The binder covers a largely hydrophobic surface of its target, made up of an extended N-terminal segment, one face of a helix, and a beta strand with the loops beyond it. The target is a protein listed under the name UDP-glucose, and the sequence here may be just one domain of it.

Target sequence: MAPVQVKKICCIGAGYVGGPTCAVIALKCPDIQVTIVDLNQARVDAWNSPDFALPIYEPGLVDVVKEARGRNLFFSTDVDKGIQEADLIFVSVNTPTKKSGVGAGLLLT

Starting design, a 66-residue minibinder: ENERVEADLGGFILILKYDEKKDVIKIYLKNKKTKKIDLIGQSPNIRIIVKDKDEPIEIPPKSLRQ

In silico complex, binder last:
């Protein structure tokens, strides 16, 4: 199957896929808008924190967020708008953290 | 058999592959110039929906999920 043309990605859920993995996509693909949406305002606020007090600790993640956030990486509670605008959607709610750990290793390389 | 979709993100190809045996989605970036493929994440219990003109493409396919 030929590659699908994508300009906007939405990830529903700001956990281990929505945070680290989608942040790496945004960093490496600056022409792609990546919006991570979550109904939990406190979690979104932490991802948007000016002092980078992120809700997930991975080596290198703060540097990725520092570069990409505001450029083409956005965190929002507006789930409906994120879904409506996206070409590709990750549905990543209720994902166990123990089974989702590979993103941390790739940020180190 | 594995289910797979590729998305063109400009300088990279995003590869989304369902590993049926492990029931996880594996997420790769392929650099178009160097051809290097890096695994950037994997997760159980996620779905991926690609909006298409006719019908959305879903990974894993509905036949492989509850």

At the start, the binder's first strand pairs with the backbone of target V4, and its fifth strand runs along target D87 to V91. The strands between them lay side chains against target T21, I25, K28 and F90. Every structure and outcome described here comes from computer prediction, not from measurement. Mutations are always in the binder, and target residues are labelled as such.

## Variant 1

A7 in the first strand touches target V6, and V50 in the fifth rests against target V4 and L88. So if I introduce A to T at position 7 and V to L at position 50, does predicted binding go down?

Result: Yes, it is predicted to drop, and the starting design remains the running best. L50 keeps the same partners, but T7 shifts to target L88, and binder E6 and D8 lose their backbone hydrogen bonds to target V4. The added bulk may push the first strand out of place, though either mutation could be responsible.

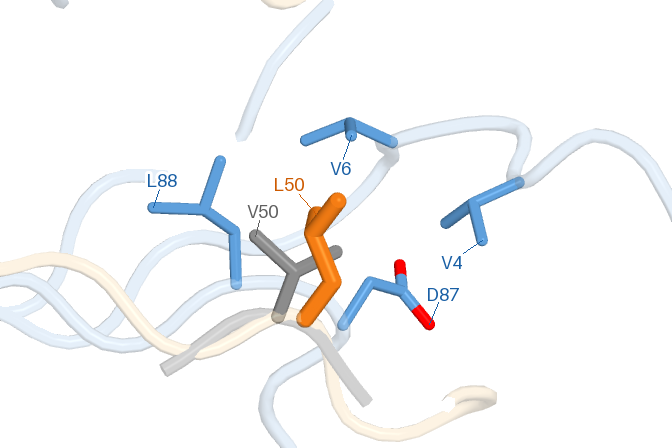
V to L at position 50 beside target V4, V6, D87 and L88, with the old side chain gray, the new one orange and the target's residues blue. Only one of the repeated predictions is pictured each time, with dashes for its possible hydrogen bonds; the discussion ignores those that don't recur across predictions.

## Variant 2

V5 in the first strand only grazes target M1 and V4, and loop residue D54 has no lasting contact. Evaluate V to A at position 5 with D to K at position 54: better binder, worse binder, or equivalent?

Result: A worse binder in the prediction, so both are dropped. Neither new residue holds on to the target, and binder I13 leaves target P3. Valine favors strands more than alanine does, which may matter, but the charge reversal cannot be excluded.

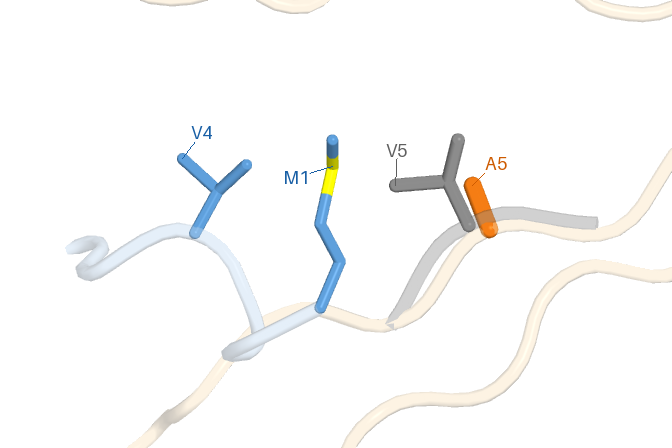
V to A at position 5, with target M1 and V4.

## Variant 3

K35, in the fourth strand, makes no consistent contact with the target. Does K to G at position 35 weaken binding?

Result: No, predicted binding looks unaffected, and the running best keeps its lysine. Glycine finds no partner either, and the position seems to matter little to the interface despite a few contact shifts elsewhere.

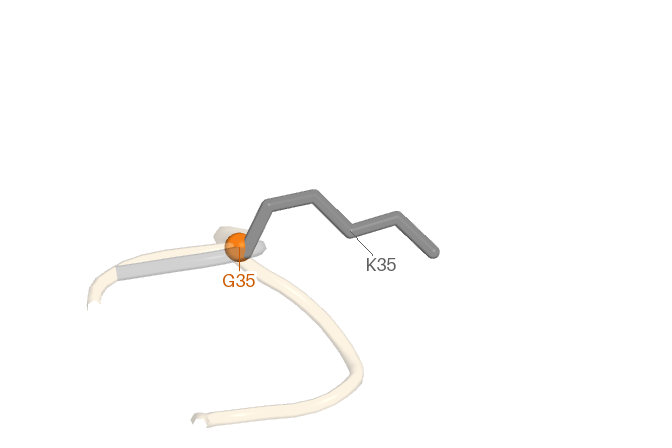
K to G at position 35, with no target residue near enough to draw.

## Variant 4

I27 in the third strand touches target T21 and F90, while I49 in the fifth pairs with the backbone of target I89. Is the variant with I to L at position 27 and I to F at position 49 a stronger or weaker binder than the running best?

Result: Weaker, as modelled, so it is set aside. F49 keeps the backbone bond and reaches target V91, but L27 loses target T21, and binder L16 comes off target F90. Shape may matter here as well as hydrophobicity.

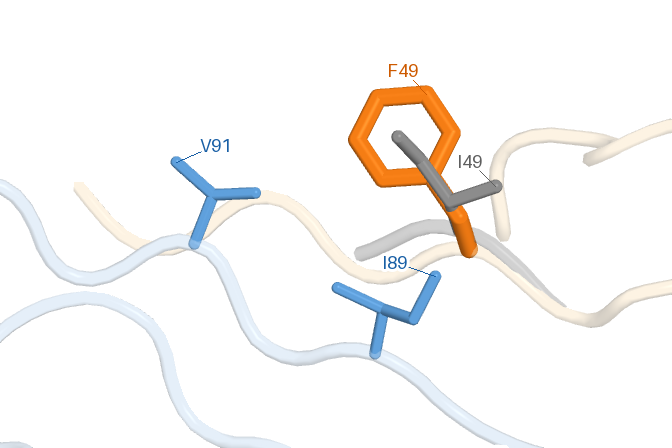
I to F at position 49, with target I89 and V91.

## Variant 5

Loop residue N45 brushes target V91, V93, T95 and P96, while K53, in another loop, has no regular partner. Is binding to the target diminished with N to D at position 45 and K to E at position 53?

Result: No, it is predicted to be undiminished but about level, so neither is adopted. D45 still only skims the target and E53 stays free, which probably explains why the added negative charge is tolerated.

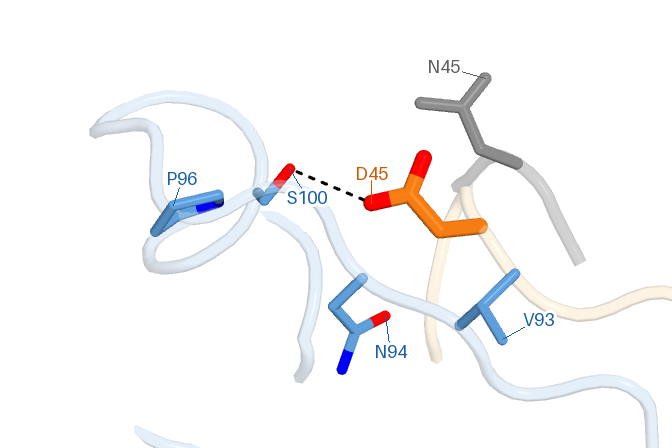
N to D at position 45, with target V93, N94, P96 and S100.

## Variant 6

Neither N2, near the binder's N-terminus, nor P56, in the sixth strand, touches the target consistently. Is N to Y at position 2 with P to I at position 56 harmful or helpful to the complex?

Result: Helpful, by prediction, and both mutations enter the running best. Y2 lies against target M1, while I56 has no stable contact. Binder L39 also gains target G103, and binder D52 gains target V4. An aromatic ring suits methionine, and replacing proline may make the strand more regular, so either could contribute.

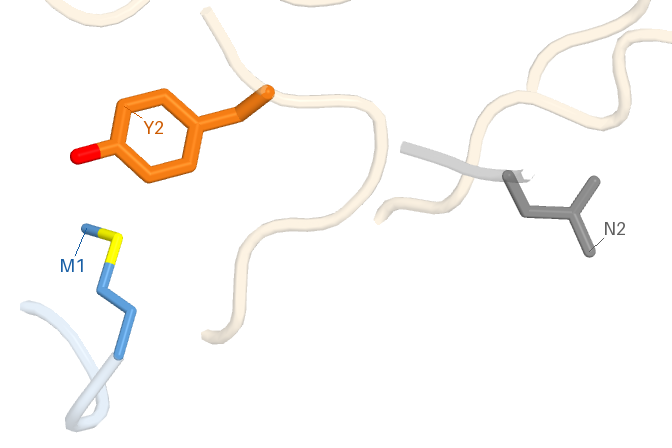
N to Y at position 2 beside target M1, with the old binder laid onto the new pose.

## Variant 7

G41 in the fourth strand lightly touches target T21 and G101 to G103. K51 in the fifth hydrogen-bonds to the backbone of target I83, Q84, A86 and D87. So if I introduce G to S at position 41 and K to M at position 51, does binding go down?

Result: No, predicted binding holds steady, and the running best is unchanged. Of those bonds, M51 keeps only the one to target D87. S41 gains a hydrogen bond to target T21, while binder I40 loses its own. Gains may offset losses, or neither may count for much.

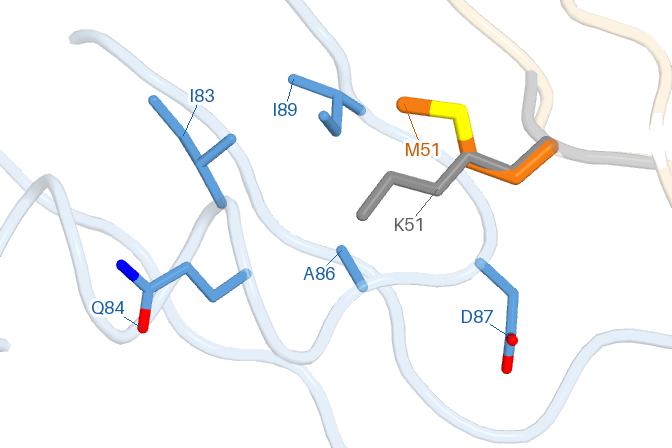
K to M at position 51, with target I83, Q84, A86, D87 and I89.

## Variant 8

K51 caps the end of a target helix through its bonds to target I83, Q84 and A86, and leans on target A86 and D87. Evaluate K to R at position 51 alone: better, worse, or equivalent?

Result: Equivalent in the prediction, so lysine stays. Arginine makes hydrogen bonds to the same residues, probably because it too is a long, positively charged donor suited to backbone carbonyls.

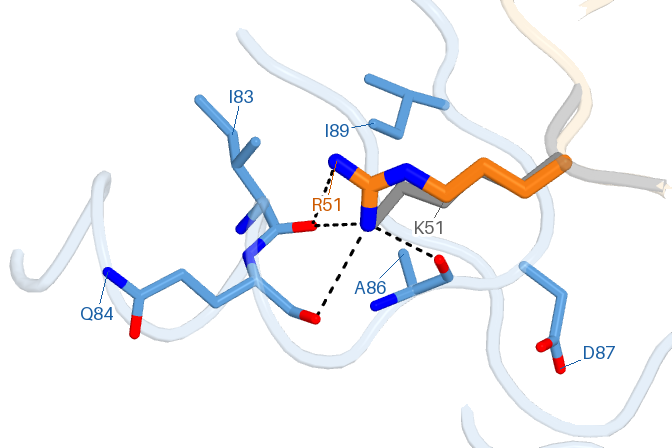
K to R at position 51, with target I83, Q84, A86, D87 and I89.

## Variant 9

D8 in the first strand pairs with the backbone of target V4, and loop residue K22 just reaches target K99. Does D to Q at position 8 with K to E at position 22 weaken binding?

Result: Yes, predicted binding falls sharply, and both are discarded. Q8 contacts target P3 to Q5 and adds a backbone bond to target V6, while E22 has no lasting partner. However, binder E6 loses target P3 and V4, and binder A7 loses target V6. The gains at one position may come at its neighbors' expense.

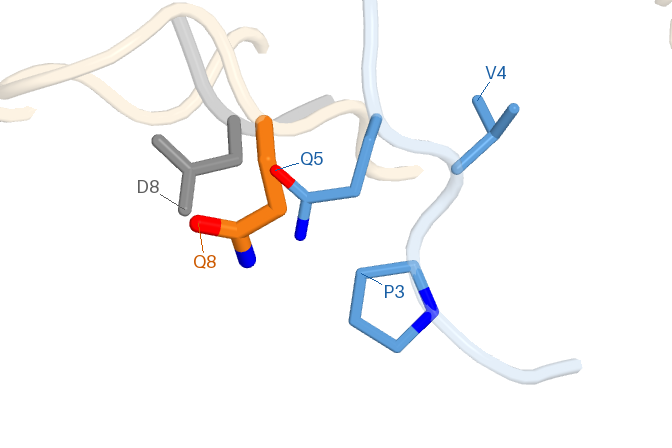
D to Q at position 8, with target P3, V4 and Q5.

## Variant 10

Y2 rests on target M1, and D8 holds the same N-terminal segment at target V4. With Y to M at position 2 and D to S at position 8, is the binder stronger or weaker than the running best?

Result: Much weaker, as computed, so neither is kept. M2 lets go of target M1, although S8 bonds to the backbone of target V4 and V6. Losing the ring may hurt. Both replacements of D8 also accompany large drops, hinting that aspartate helps shape the adjoining loop, but neither is tested alone.

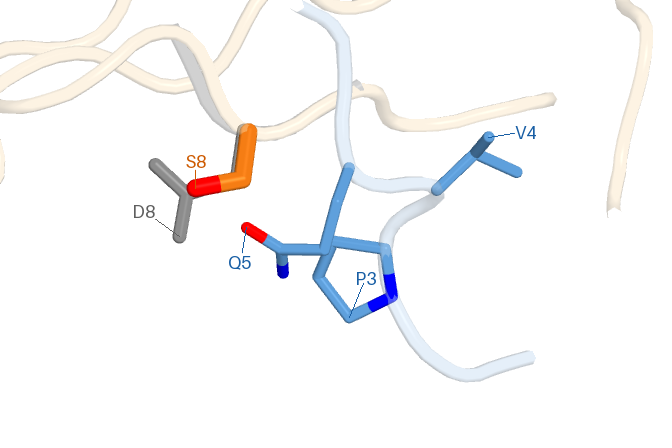
D to S at position 8, with target P3, V4 and Q5.

## Variant 11

I57, in the sixth strand, also sits against target M1. Is binding to the target diminished by I to Q at position 57?

Result: Yes, it is predicted to be diminished, and isoleucine stays. Q57 hardly reaches target M1, and binder I13 loses target P3. This single mutation suggests that the methionine is better served by a hydrophobic neighbor than by a polar amide.

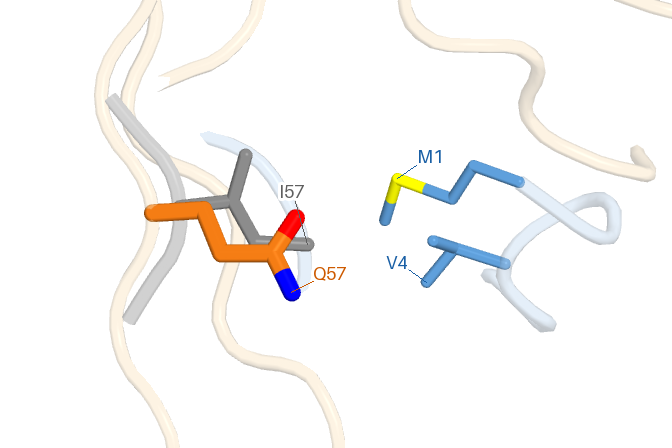
I to Q at position 57, with target M1 and V4.

## Variant 12

L29 in the third strand lies along target K28, and D38 in the fourth touches target L108. Is L to Q at position 29 with D to Q at position 38 harmful or helpful to the complex?

Result: Harmful in the model, so the pair is left behind. Q29 only brushes target L107, and Q38 target T109. Binder L9 also loses target I9, and binder L14 loses target I25. Thinner hydrophobic cover over the target helix is a plausible cause, though the two mutations cannot be separated.

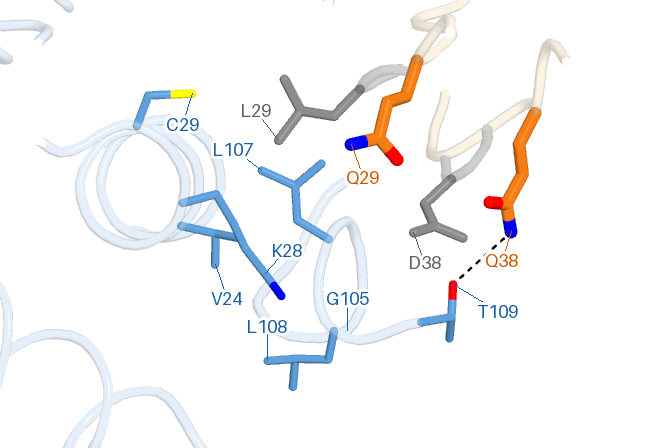
L to Q at position 29 and D to Q at position 38, with target V24, K28, C29, G105, L107, L108 and T109.

## Variant 13

E6 in the first strand touches target P3 and pairs with target V4, while I48 in the fifth spans target L88 and F90. So if I introduce E to Y at position 6 and I to L at position 48, does binding go down?

Result: Yes, the predicted drop is large, and neither is retained. Y6 preserves the glutamate's contacts, but L48 loses target L88. Isoleucine's branching may fit this strand better, although a cost from tyrosine remains possible.

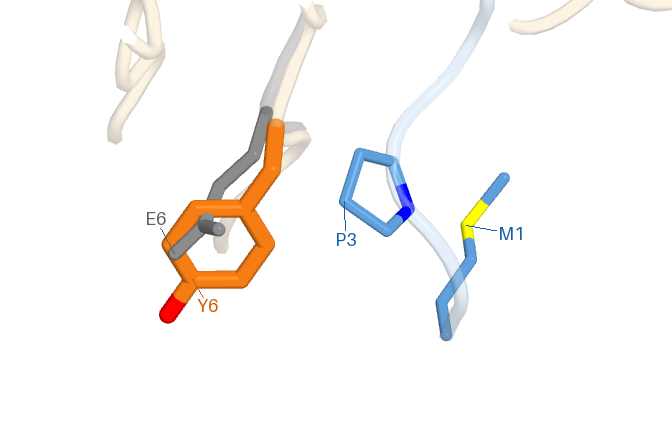
E to Y at position 6, with target M1 and P3.

## Variant 14

E6 lies along target P3 and V4, and F12 in the second strand covers target K28 and C29. Evaluate E to M at position 6 with F to D at position 12: better binder, worse binder, or equivalent?

Result: A worse binder is predicted, so the running best stands. M6 keeps the same contacts, D12 holds only target C29, and binder L9 loses target I9. A small charged group probably covers this patch less well than a ring, though the loss of glutamate may also count.

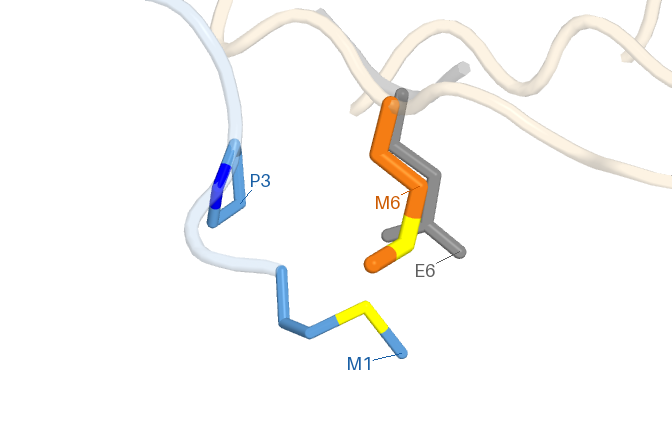
E to M at position 6, with target M1 and P3.

## Variant 15

L16 in the second strand meets target F90. L39 in the fourth touches target G103 and shares a backbone bond with target G105. Does L to W at position 16 with L to Y at position 39 weaken binding?

Result: Yes, modelled binding is far weaker, and both leucines stay. W16 moves to target L88, Y39 only skims target A104 to L106, and binder Y2, E6 and A7 lose contacts with the target's N-terminal segment. The larger rings may not fit without displacing the rest of the interface.

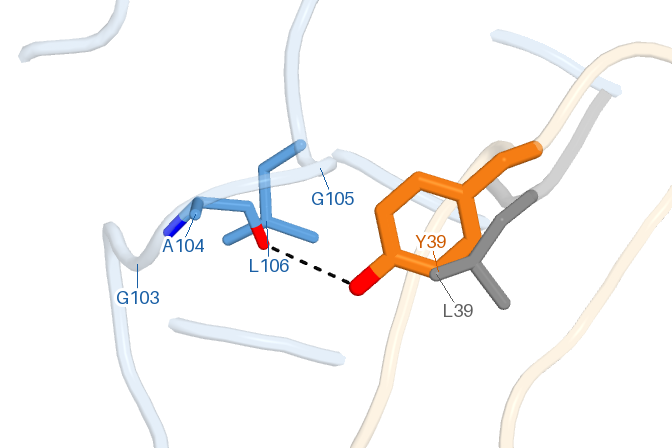
L to Y at position 39, with target G103, A104, G105 and L106.

## Variant 16

P60 lies in the loop after the sixth strand, with no persistent target contact. Is the variant with P to A at position 60 a stronger or weaker binder than the running best?

Result: Stronger, by prediction, and it becomes the running best. A60 has no stable contact either, so direct contacts do not explain the gain. Elsewhere, binder N45 forms a backbone bond to target V93 and binder D8 bonds to target Q5 and V6, while some contacts with target K99, S100 and G103 go. Removing proline may let the chain settle differently.

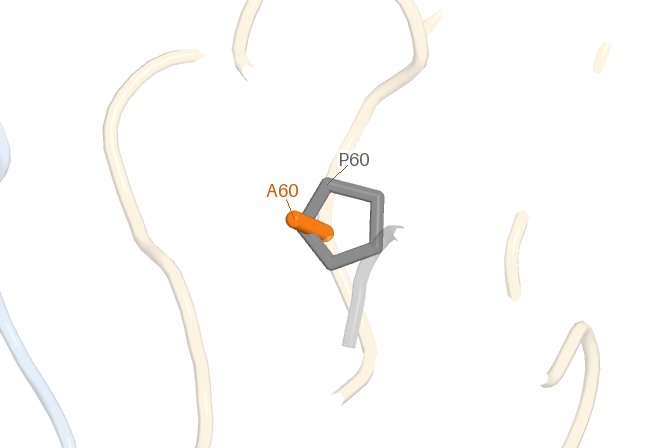
P to A at position 60, with no target residue near enough to draw.

## What the target wants

The best design overall carries N to Y at position 2, P to I at position 56 and P to A at position 60. It is predicted to bind far better than the start, with a confidently modelled interface.

Final sequence: EYERVEADLGGFILILKYDEKKDVIKIYLKNKKTKKIDLIGQSPNIRIIVKDKDEIIEIAPKSLRQ

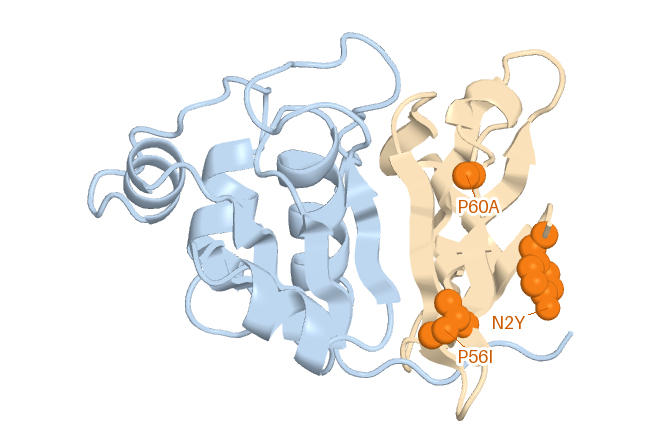
The whole final complex, with the target pale blue, the binder pale orange and the side chains that differ from the start as orange spheres.

The predictions favor a binder that pairs backbones along two stretches: E6 and D8 with target V4 and V6, and N45, R47, I49 and K51 with target V93, V91, I89 and D87. Between them, they favor closely fitted hydrophobic side chains. Binder L9, F12, L29 and I40 cover the target helix and its surroundings, binder L16, I27 and I48 meet target F90, and binder V50 bridges target V4 and L88. Target M1 appears best served by an aromatic ring at binder position 2 and a hydrophobic residue at 57.

Binder positions 35, 41, 45, 51 and 53 tolerate the changes tried. Both predicted improvements remove a proline that has no steady contact, though only position 60 is tested alone. Mostly on the evidence of paired mutations, the predictions disfavor enlarging or reshaping the central hydrophobic residues, making positions 12, 29 or 57 polar, and replacing E6 or D8, even when the newcomer adds contacts of its own.